# Shaping an antibody Fv against Protein 7

The target is Protein 7, and the sequence used here may be one domain of it. The binding site is mostly helical, with neighbouring loops and a little strand, and it mixes hydrophobic and charged side chains.

Target sequence: MSEFTCVEAKSRFRAIRWTVEHLGLPKGFEGHFVGYSLYVDEVMDMSGCREEYILDSTGKHVAYFAWCVSCDIHHKGDILDVTSVVINPEADSKGLQRFLAKRFKYLAELHDCDWVSRCKHEGETMRVYFKEV

Starting antibody Fv: VH: EVQLVESGGGLVQPGGSLRLSCAASGYSSSMKRTNWVRQAPGKGLEWVGWIRHDGSYKTYAADFKRRFTFSLDTSKSTAYLQMNSLRAEDTAVYYCAKYGVLPGKNNEVHLVWGQGTLVTVSS VL: DIQMTQSPSSLSASVGDRVTITCSASQDDEFELNWYQQKPGKAPKVLIYFADFLSSGVPSRFSGSGSGTDFTLTISSLQPEDFATYYCQQFSPFLSTFGQGTKVEIK

Structure prediction before any mutation:
């Protein structure tokens, strides 16, 4: 039996709570958790990306990710663009990380993508990493 | 600040139709959804649905999606609720509501409800 | 759709009493929970955003708690102006549901 399962996200608010609990509120939103949460919700709603939660074998929510299909001039074929990955701080593990990687590859194959991309934010810069499927 | 005023309520016979208006003043683009909530006399609140400010997305609670339709007039900052095939159980005060954070340095949450407009469906 | 069940449906209490109202969801769909107060003839007023965040200007005798499917609104010392009906709302991007309400009457 699988240790983890995927479900369609009904709300991104839990992932926002995990993010803020771990990293704090971003500059400009100090003390405004609810306002920040509504702002992120609006931005993500406008993105049109699909969203999933990962549950462990007990049904506990352990991760969230958002994804959409894109393309760019530097990569042949479509890209499964994983725009956000949020781990429940209480649940991070090597097993969860491997499951996420397998899930992204599966979704890429299902949607005829040749690439999986992820990003990492470092201050005012962002790195985008591409992995061929 | 943002204010909402509902209008268009009144008495209508069963099977009839009515269009409600929700006029926003001081509207901010950061309040991108217009929610509709109703309350039958002596009863609780019931969420009807919402429409995105550009009309690109609408969602309804299951009980309403066949008979109720949202629309917009962006030139008047007004959202509409079209109600068709009205029944006695649709008698209620209808509210519109908006949530959001205004742009700029004010990050406070703004939750605005209108005063409501009464719809009475009676023979 | 999620059902939100409030308990009790009504209660009577004296000024100074501690009042507790509960709200239970039929499932955990990652939603946030708001609490509202409504007085007769008025639109609802938000008391608590997101389970435990007190709205600006709301007296500190109001507090909220809970996560997952079970949530509580507490009034630590009931005042005469707290006579009202209270509603919980599961709040999510695509669908929202109110509890059926709890009427609080002052003895």
């Amino acid at each position: 039996m699988s240790e983890f399962t995927c479900v369609e996200a009904k709300s991104r608010f839990r992932a926002i709570r995990w993010t803020v609990e771990h990293l704090g509120l971003p500059k400009g939103f100090e003390g405004h958790f609810v306002g920040y949460s509504l702002y992120v919700d609006e931005v993500m709603d406008m993105s049109g990306c699909r969203e999933e939660y990962i549950l462990d074998s007990t049904g506990k929510h352990v991760a969230y990710f958002a994804w959409c299909v894109s393309c760019d001039i530097h990569h042949k074929g479509d890209i499964l663009d994983v725009t956000s990955v949020v781990i429940n701080p209480e649940a991070d593990s090597k097993g969860l990380q491997r499951f996420l990687a397998k899930r992204f590859k599966y979704l890429a194959e299902l949607h005829d993508c040749d690439w999986v991309s992820r990003c990492k934010h470092e201050g005012e810069t962002m790195r985008v990493y591409f992995k061929e499927v | 600040e943002v204010q909402l005023v509902e209008s268009g309520g009144g008495l209508v016979q069963p099977g009839g139709s009515l269009r409600l208006s929700c006029a926003a003043s001081g509207y901010s683009s950061s309040m991108k959804r217009t929610n509709w909530v109703r309350q039958a006399p002596g009863k609780g609140l019931e969420w009807v649905g919402w429409i995105r400010h550009d009309g690109s997305y609408k969602t309804y609670a299951a009980d309403f999606k066949r008979r109720f339709t949202f629309s917009l007039d962006t030139s008047k900052s007004t959202a509409y609720l079209q109600m068709n095939s009205l029944r006695a159980e649709d008698t209620a005060v209808y509210y519109c509501a908006k949530y959001g954070v205004l742009p700029g340095k004010n990050n406070e949450v703004h939750l605005v409800w209108g005063q409501g407009t009464l719809v009475t469906v009676s023979s | 759709d999620i059902q939100m069940t409030q308990s009790p449906s009504s209660l009577s209490a004296s000024v100074g009493d501690r009042v507790t109202i509960t709200c239970s969801a039929s499932q955990d769909d990652e939603f946030e929970l708001n609490w509202y107060q409504q007085k007769p003839g008025k639109a609802p007023k938000v008391l608590i955003y997101f389970a435990d965040f007190l709205s600006s200007g709301v007296p500190s005798r109001f507090s909220g708690s809970g996560s997952g499917t079970d949530f509580t609104l507490t009034i630590s010392s009931l005042q005469p102006e707290d006579f009202a009906t209270y509603y919980c709302q599961q709040f999510s991007p695509f669908l929202s549901t109110f509890g059926q309400g709890t009427k609080v009457e002052i003895k």

All structures and binding effects described here are computed by a structure prediction model, and none has been measured in a laboratory.

Binder residues are marked HC (heavy chain) or LC (light chain), and unmarked residues belong to the target. Numbering runs sequentially along each chain and follows no antibody scheme. Each mutant is built on the best design so far and compared with it.

## CDR-L1, CDR-L3 and the heavy-chain loops

What happens with HC W50R + HC E108N + LC E30T + LC F31N?

Prediction: This mutant is predicted to bind far more weakly, so the starting design stays. In CDR-L1, LC Glu30 hydrogen-bonds to target His61 and the backbone of Lys10 and Ser11, and rests against Tyr53. Threonine keeps only a bond from its own backbone to Ser11. The new asparagines, HC Asn108 and LC Asn31, meet His32 and Phe13 respectively, but HC Arg50 finds no steady partner and LC Glu32 loses its salt bridge to Arg17. The lost polar network is a plausible cause, though no single substitution is isolated.

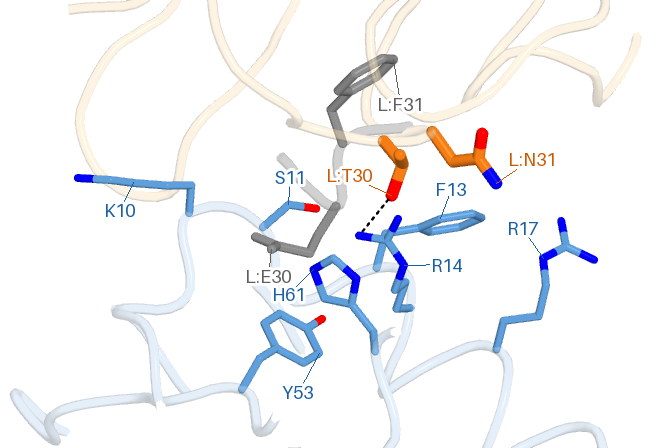
LC E30T + LC F31N near target Lys10, Ser11, Phe13 and His61, with old side chains gray, new ones orange and target residues blue. Each close-up shows one of several predicted models, with close polar atoms joined by dashes; a bond that most other predictions lack is treated as absent in the text.

What does LC S92L do in CDR-L3?

Prediction: Binding is expected to stay about the same, and serine is retained. It only grazes target Lys10, Ser11 and Phe13, whereas leucine settles against Lys10. The added contact brings no evident benefit.

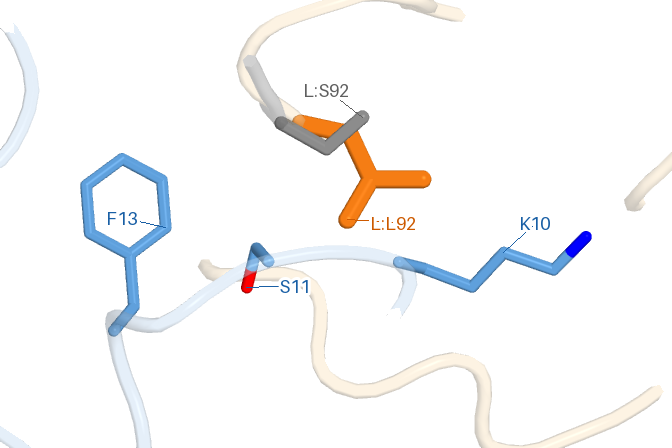
LC S92L beside target Lys10, Ser11 and Phe13.

How does HC K32N + HC G55T + HC N107G + LC P93G fare?

Prediction: It is predicted to bind more tightly, and all four substitutions are carried forward. In CDR-H1, HC Asn32 replaces a salt bridge to target Glu42 with a hydrogen bond, while HC position 55 remains without a steady contact. In CDR-H3, HC Gly107 gives up a hydrogen bond to the Gly28 backbone and packing against Phe29 and His32. LC Gly93 likewise sheds the proline's packing against Ser11 and Asp41.

In return, the LC Ser92 backbone bonds to Ser11 and HC Arg52 reaches Glu42. The glycines may let the loops settle differently, but the gain belongs to the whole set.

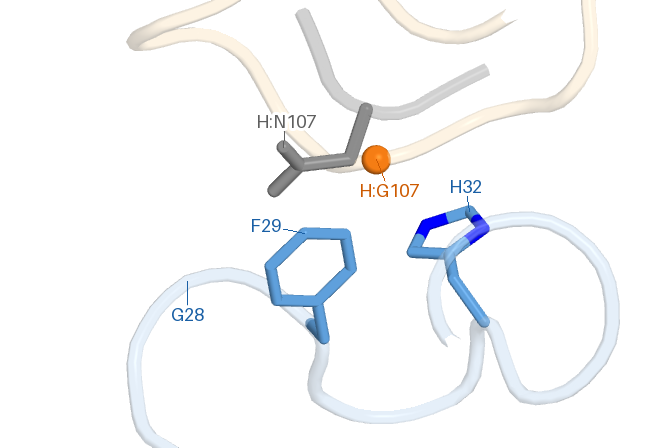
HC N107G beside target Gly28, Phe29 and His32.

What follows from LC G93D?

Prediction: Weaker binding is predicted, so glycine stays. Where glycine brushed target Phe13 and Asp41, aspartate forms a salt bridge with Arg12 but also lies close to Asp41 and Glu51. Repulsion from these acids may outweigh the new ion pair. HC Arg52 also loses its packing against Glu42 and Met46.

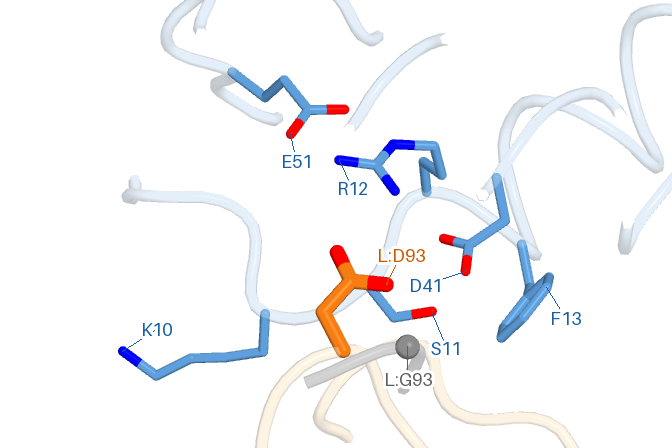
LC G93D among target Arg12, Phe13, Asp41 and Glu51.

## The acidic helix face and the hydrophobic patch

What is the effect of HC R33K + HC R52H + HC V101L + LC F53Y?

Prediction: The mutant is predicted to bind about as tightly and is not adopted. HC Lys33 keeps the salt bridges to target Asp41 and Asp45, and LC Tyr53 still lies against Phe33 and Val34. HC His52 hydrogen-bonds to Glu42 but leaves Met46, and HC Leu101 loses the contact with Gly35. Much of the chemistry is conserved, and the other changes may cancel.

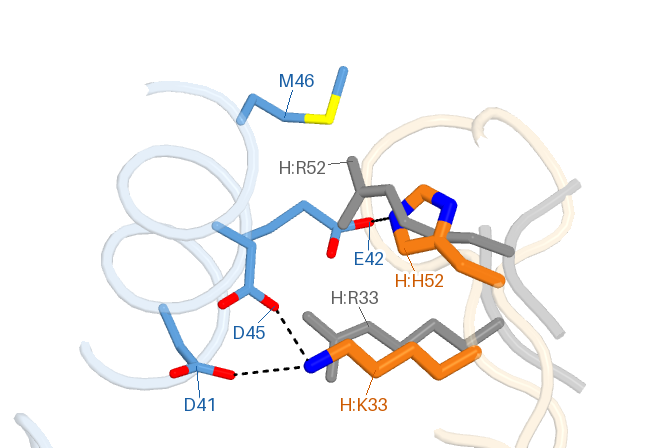
HC R33K + HC R52H facing target Asp41, Glu42, Asp45 and Met46.

What about HC S30V in CDR-H1?

Prediction: This mutant is predicted to bind more tightly and becomes the best design so far. Serine only skimmed target Glu42, and valine has no steady target contact, so direct contacts do not explain the gain. Its neighbour HC Met31 now packs against Leu38 and Glu42, which suggests that valine helps position the loop.

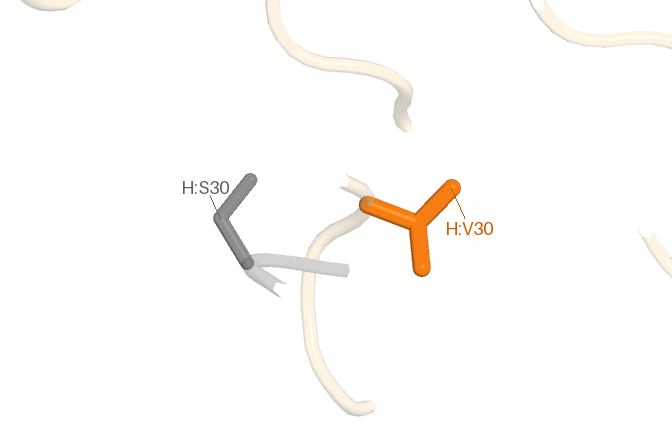
HC S30V, with the old binder laid onto the new pose and no target residue near enough to draw.

How does LC E32L in CDR-L1 affect binding?

Prediction: The Fv is predicted to bind far more weakly, and glutamate is kept. LC Glu32 both touches target Phe13 and forms a salt bridge with Arg17. Leucine keeps Phe13 and adds Leu38, but cannot pair with a charge. LC Glu30 takes up Arg17 and loses its bonds to the Lys10 and Ser11 backbone, so one substitution appears to disturb two anchors.

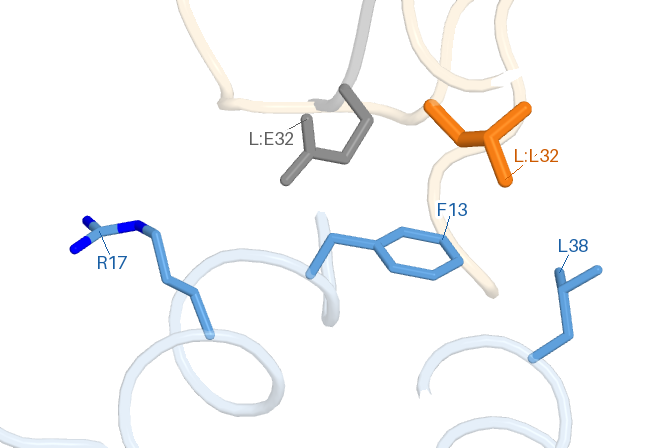
LC E32L beside target Phe13, Arg17 and Leu38.

What comes of HC N106T + HC E108H + LC F50Y + LC F91Y?

Prediction: The modelled binding is weaker, and the set is dropped. In CDR-L2, LC Phe50 sits among target Phe13, Phe33, Val34, Ser37 and Leu38. Tyrosine keeps these contacts and adds a hydrogen bond to Ser37. LC Tyr91 still meets Phe13, HC His108 still meets His32, and HC position 106 stays peripheral. Burying hydroxyls in a hydrophobic patch could be costly, but the contacts reveal no clear cause.

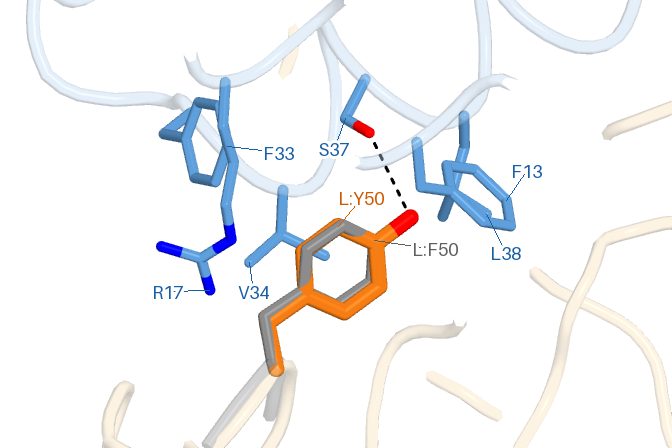
LC F50Y against target Phe13, Phe33, Val34, Ser37 and Leu38.

What does HC M31L do?

Prediction: Little change in binding is predicted, and methionine remains. Both side chains lie against target Leu38, Tyr39 and Glu42, so either of these similarly sized hydrophobic residues seems to suit the spot.

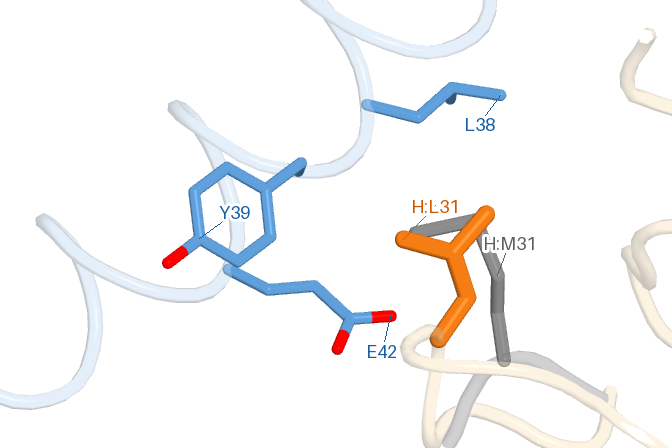
HC M31L beside target Leu38, Tyr39 and Glu42.

How does HC R33K behave on its own?

Prediction: It is predicted to bind about equally well, so arginine stays. Lysine keeps the salt bridge to target Asp41 and loses the one to Asp45, which apparently contributes little.

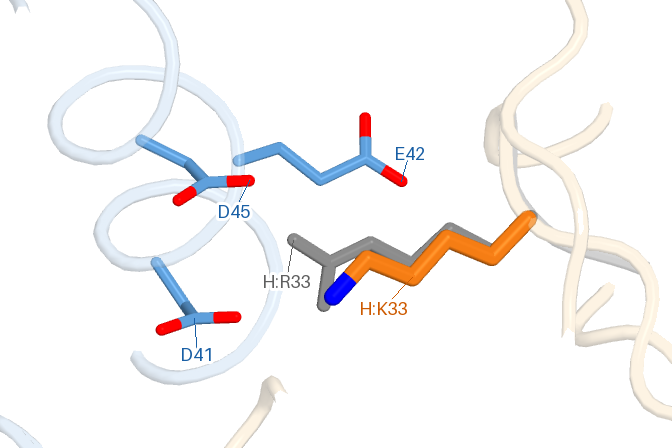
HC R33K facing target Asp41, Glu42 and Asp45.

## CDR-H3 and the rim of the site

What happens with HC W50N + HC G107N + LC D29W + LC Y49F?

Prediction: This combination is predicted to bind more weakly and is set aside. HC Asn107 regains its bond to the target Gly28 backbone and its contact with His32. LC Trp29 and LC Phe49 keep the contacts with Lys10 and Val34 respectively, while HC Asn50 loses a faint touch on Asp45. Elsewhere, LC Ser92 lets go of Ser11 and HC Met31 of Glu42. Those losses may matter, but they cannot be traced to one substitution.

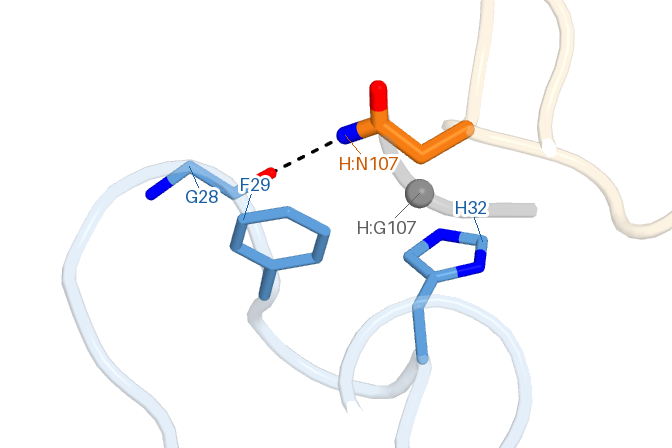
HC G107N near target Gly28, Phe29 and His32.

How does HC R33G + HC G107R + LC D52T + LC F91Y compare?

Prediction: Binding is expected to weaken, and none of these is kept. HC Arg107 bonds to the target Gly28 backbone and leans on His32, LC Tyr91 stays on Phe13, and LC position 52 has no steady contact either way. HC Gly33 loses both salt bridges, while HC Arg52 shifts toward Asp41, giving up Met46 and its bond to the Glu42 backbone. This wider rearrangement may contribute.

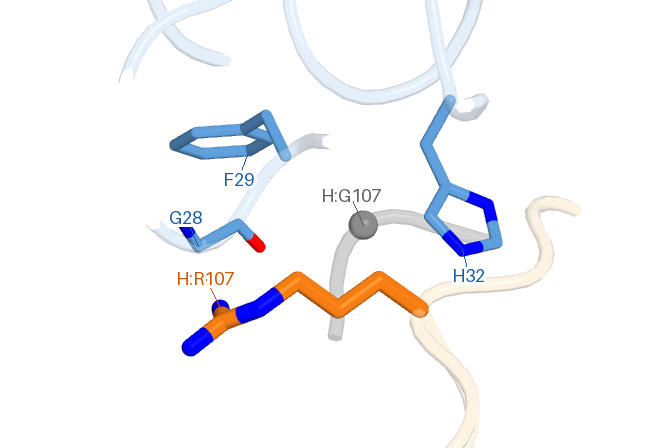
HC G107R near target Gly28, Phe29 and His32.

What about HC R33N + HC N106S + HC G107V + LC Y49V?

Prediction: Computed binding is essentially unchanged, and the best design so far stands. HC Val107 packs against target Phe29 and His32, HC Ser106 loses its marginal contacts, and LC Val49 still reaches Val34. HC Asn33 forfeits both salt bridges, so they seem dispensable in this setting, perhaps because HC Arg52 picks up Asp41 or the new packing compensates.

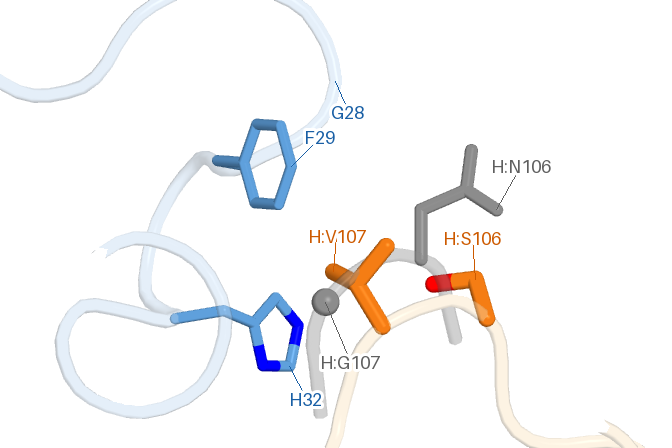
HC G107V + HC N106S near target Gly28, Phe29 and His32.

## The surface from target Arg17 to Asp45

What does LC F53Y do alone?

Prediction: The mutant is predicted to bind much as before, and phenylalanine is retained. Either ring covers target Phe33 and Val34, and the hydroxyl adds no new contact.

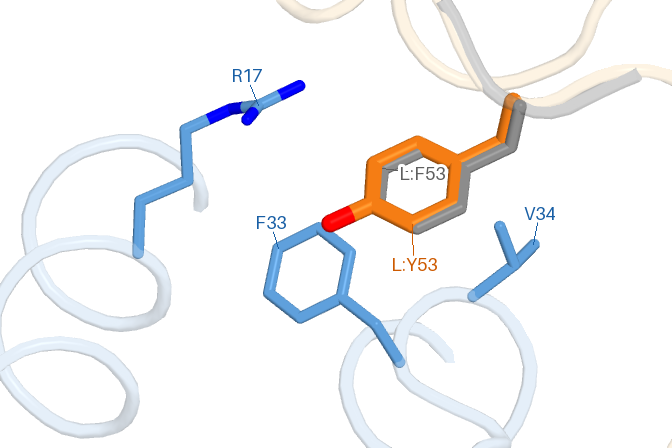
LC F53Y beside target Arg17, Phe33 and Val34.

What is the effect of LC E32K?

Prediction: Far weaker binding is predicted, so glutamate stays. Lysine still touches target Phe13 but pairs with Asp41 in place of Arg17. HC Arg33 loses its bridge to Asp41, HC Arg52 its bridge to Asp45, and LC Glu30 its bond to the Lys10 backbone. Reversing the charge seems to disrupt pairings in both chains.

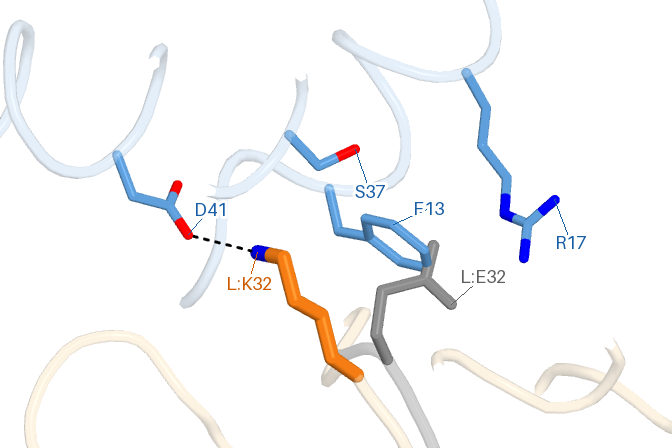
LC E32K among target Phe13, Arg17, Ser37 and Asp41.

How does HC M31L + HC R52N + HC G100E + LC E32L fare?

Prediction: It is predicted to bind far more weakly and is not carried forward. HC Leu31 keeps the methionine's contacts, and HC position 100 still has no steady partner. HC Asn52 trades the salt bridge to target Asp45 for a hydrogen bond and leaves Glu42 and Met46. LC Leu32 again abandons Arg17, LC Glu30 loses its bonds to the target backbone, and LC Asp28 parts from Arg14. LC E32L caused a large predicted loss alone, so it probably accounts for much of this one.

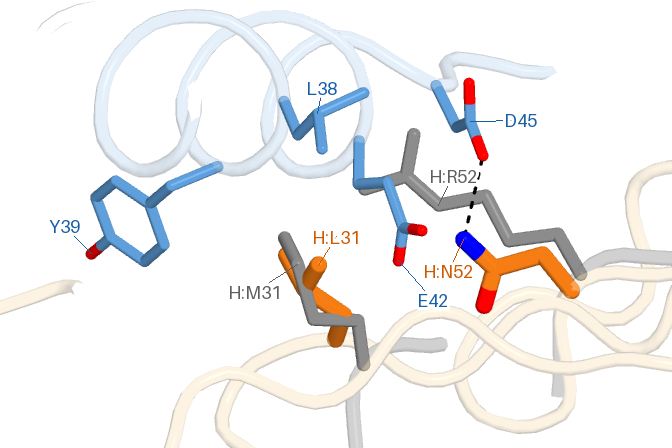
HC M31L + HC R52N near target Leu38, Tyr39, Glu42 and Asp45, with the old binder laid onto the new pose.

## The whole interface

The best design overall carries HC S30V + HC K32N + HC G55T + HC N107G + LC P93G. It is predicted to bind far more tightly than the starting Fv, and its interface is modelled with confidence.

Final sequence: VH: EVQLVESGGGLVQPGGSLRLSCAASGYSSVMNRTNWVRQAPGKGLEWVGWIRHDTSYKTYAADFKRRFTFSLDTSKSTAYLQMNSLRAEDTAVYYCAKYGVLPGKNGEVHLVWGQGTLVTVSS VL: DIQMTQSPSSLSASVGDRVTITCSASQDDEFELNWYQQKPGKAPKVLIYFADFLSSGVPSRFSGSGSGTDFTLTISSLQPEDFATYYCQQFSGFLSTFGQGTKVEIK

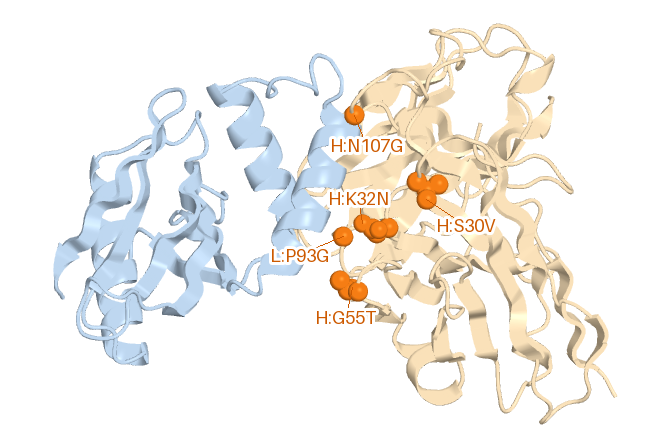
The final complex, with the target pale blue, the binder pale orange and side chains that differ from the start as orange spheres.

Most clearly, the predictions favor glutamate at LC 32, paired with target Arg17. They also appear to favor glutamate at LC 30, bonded to Lys10, Ser11 and His61, although it was only replaced alongside other residues. Beside these acids, the rings of LC Phe50, LC Phe53 and LC Phe91 cover the hydrophobic patch around Phe13, Phe33 and Val34, with tyrosine tolerated at LC 53.

On the heavy chain, the predictions favor valine at HC 30 next to methionine or leucine at HC 31, which packs against Leu38 and Tyr39. HC Asn32 and HC Arg52 engage the acidic helix face, while HC 33 accepts arginine or lysine. Glycines at HC 107 and LC 93 are favored as part of a combination.

The predictions argue against leucine or lysine at LC 32, aspartate at LC 93, and changes that pull LC Glu30 off the target backbone. A new salt bridge or hydrogen bond should be weighed against the charges around it and the contacts it displaces.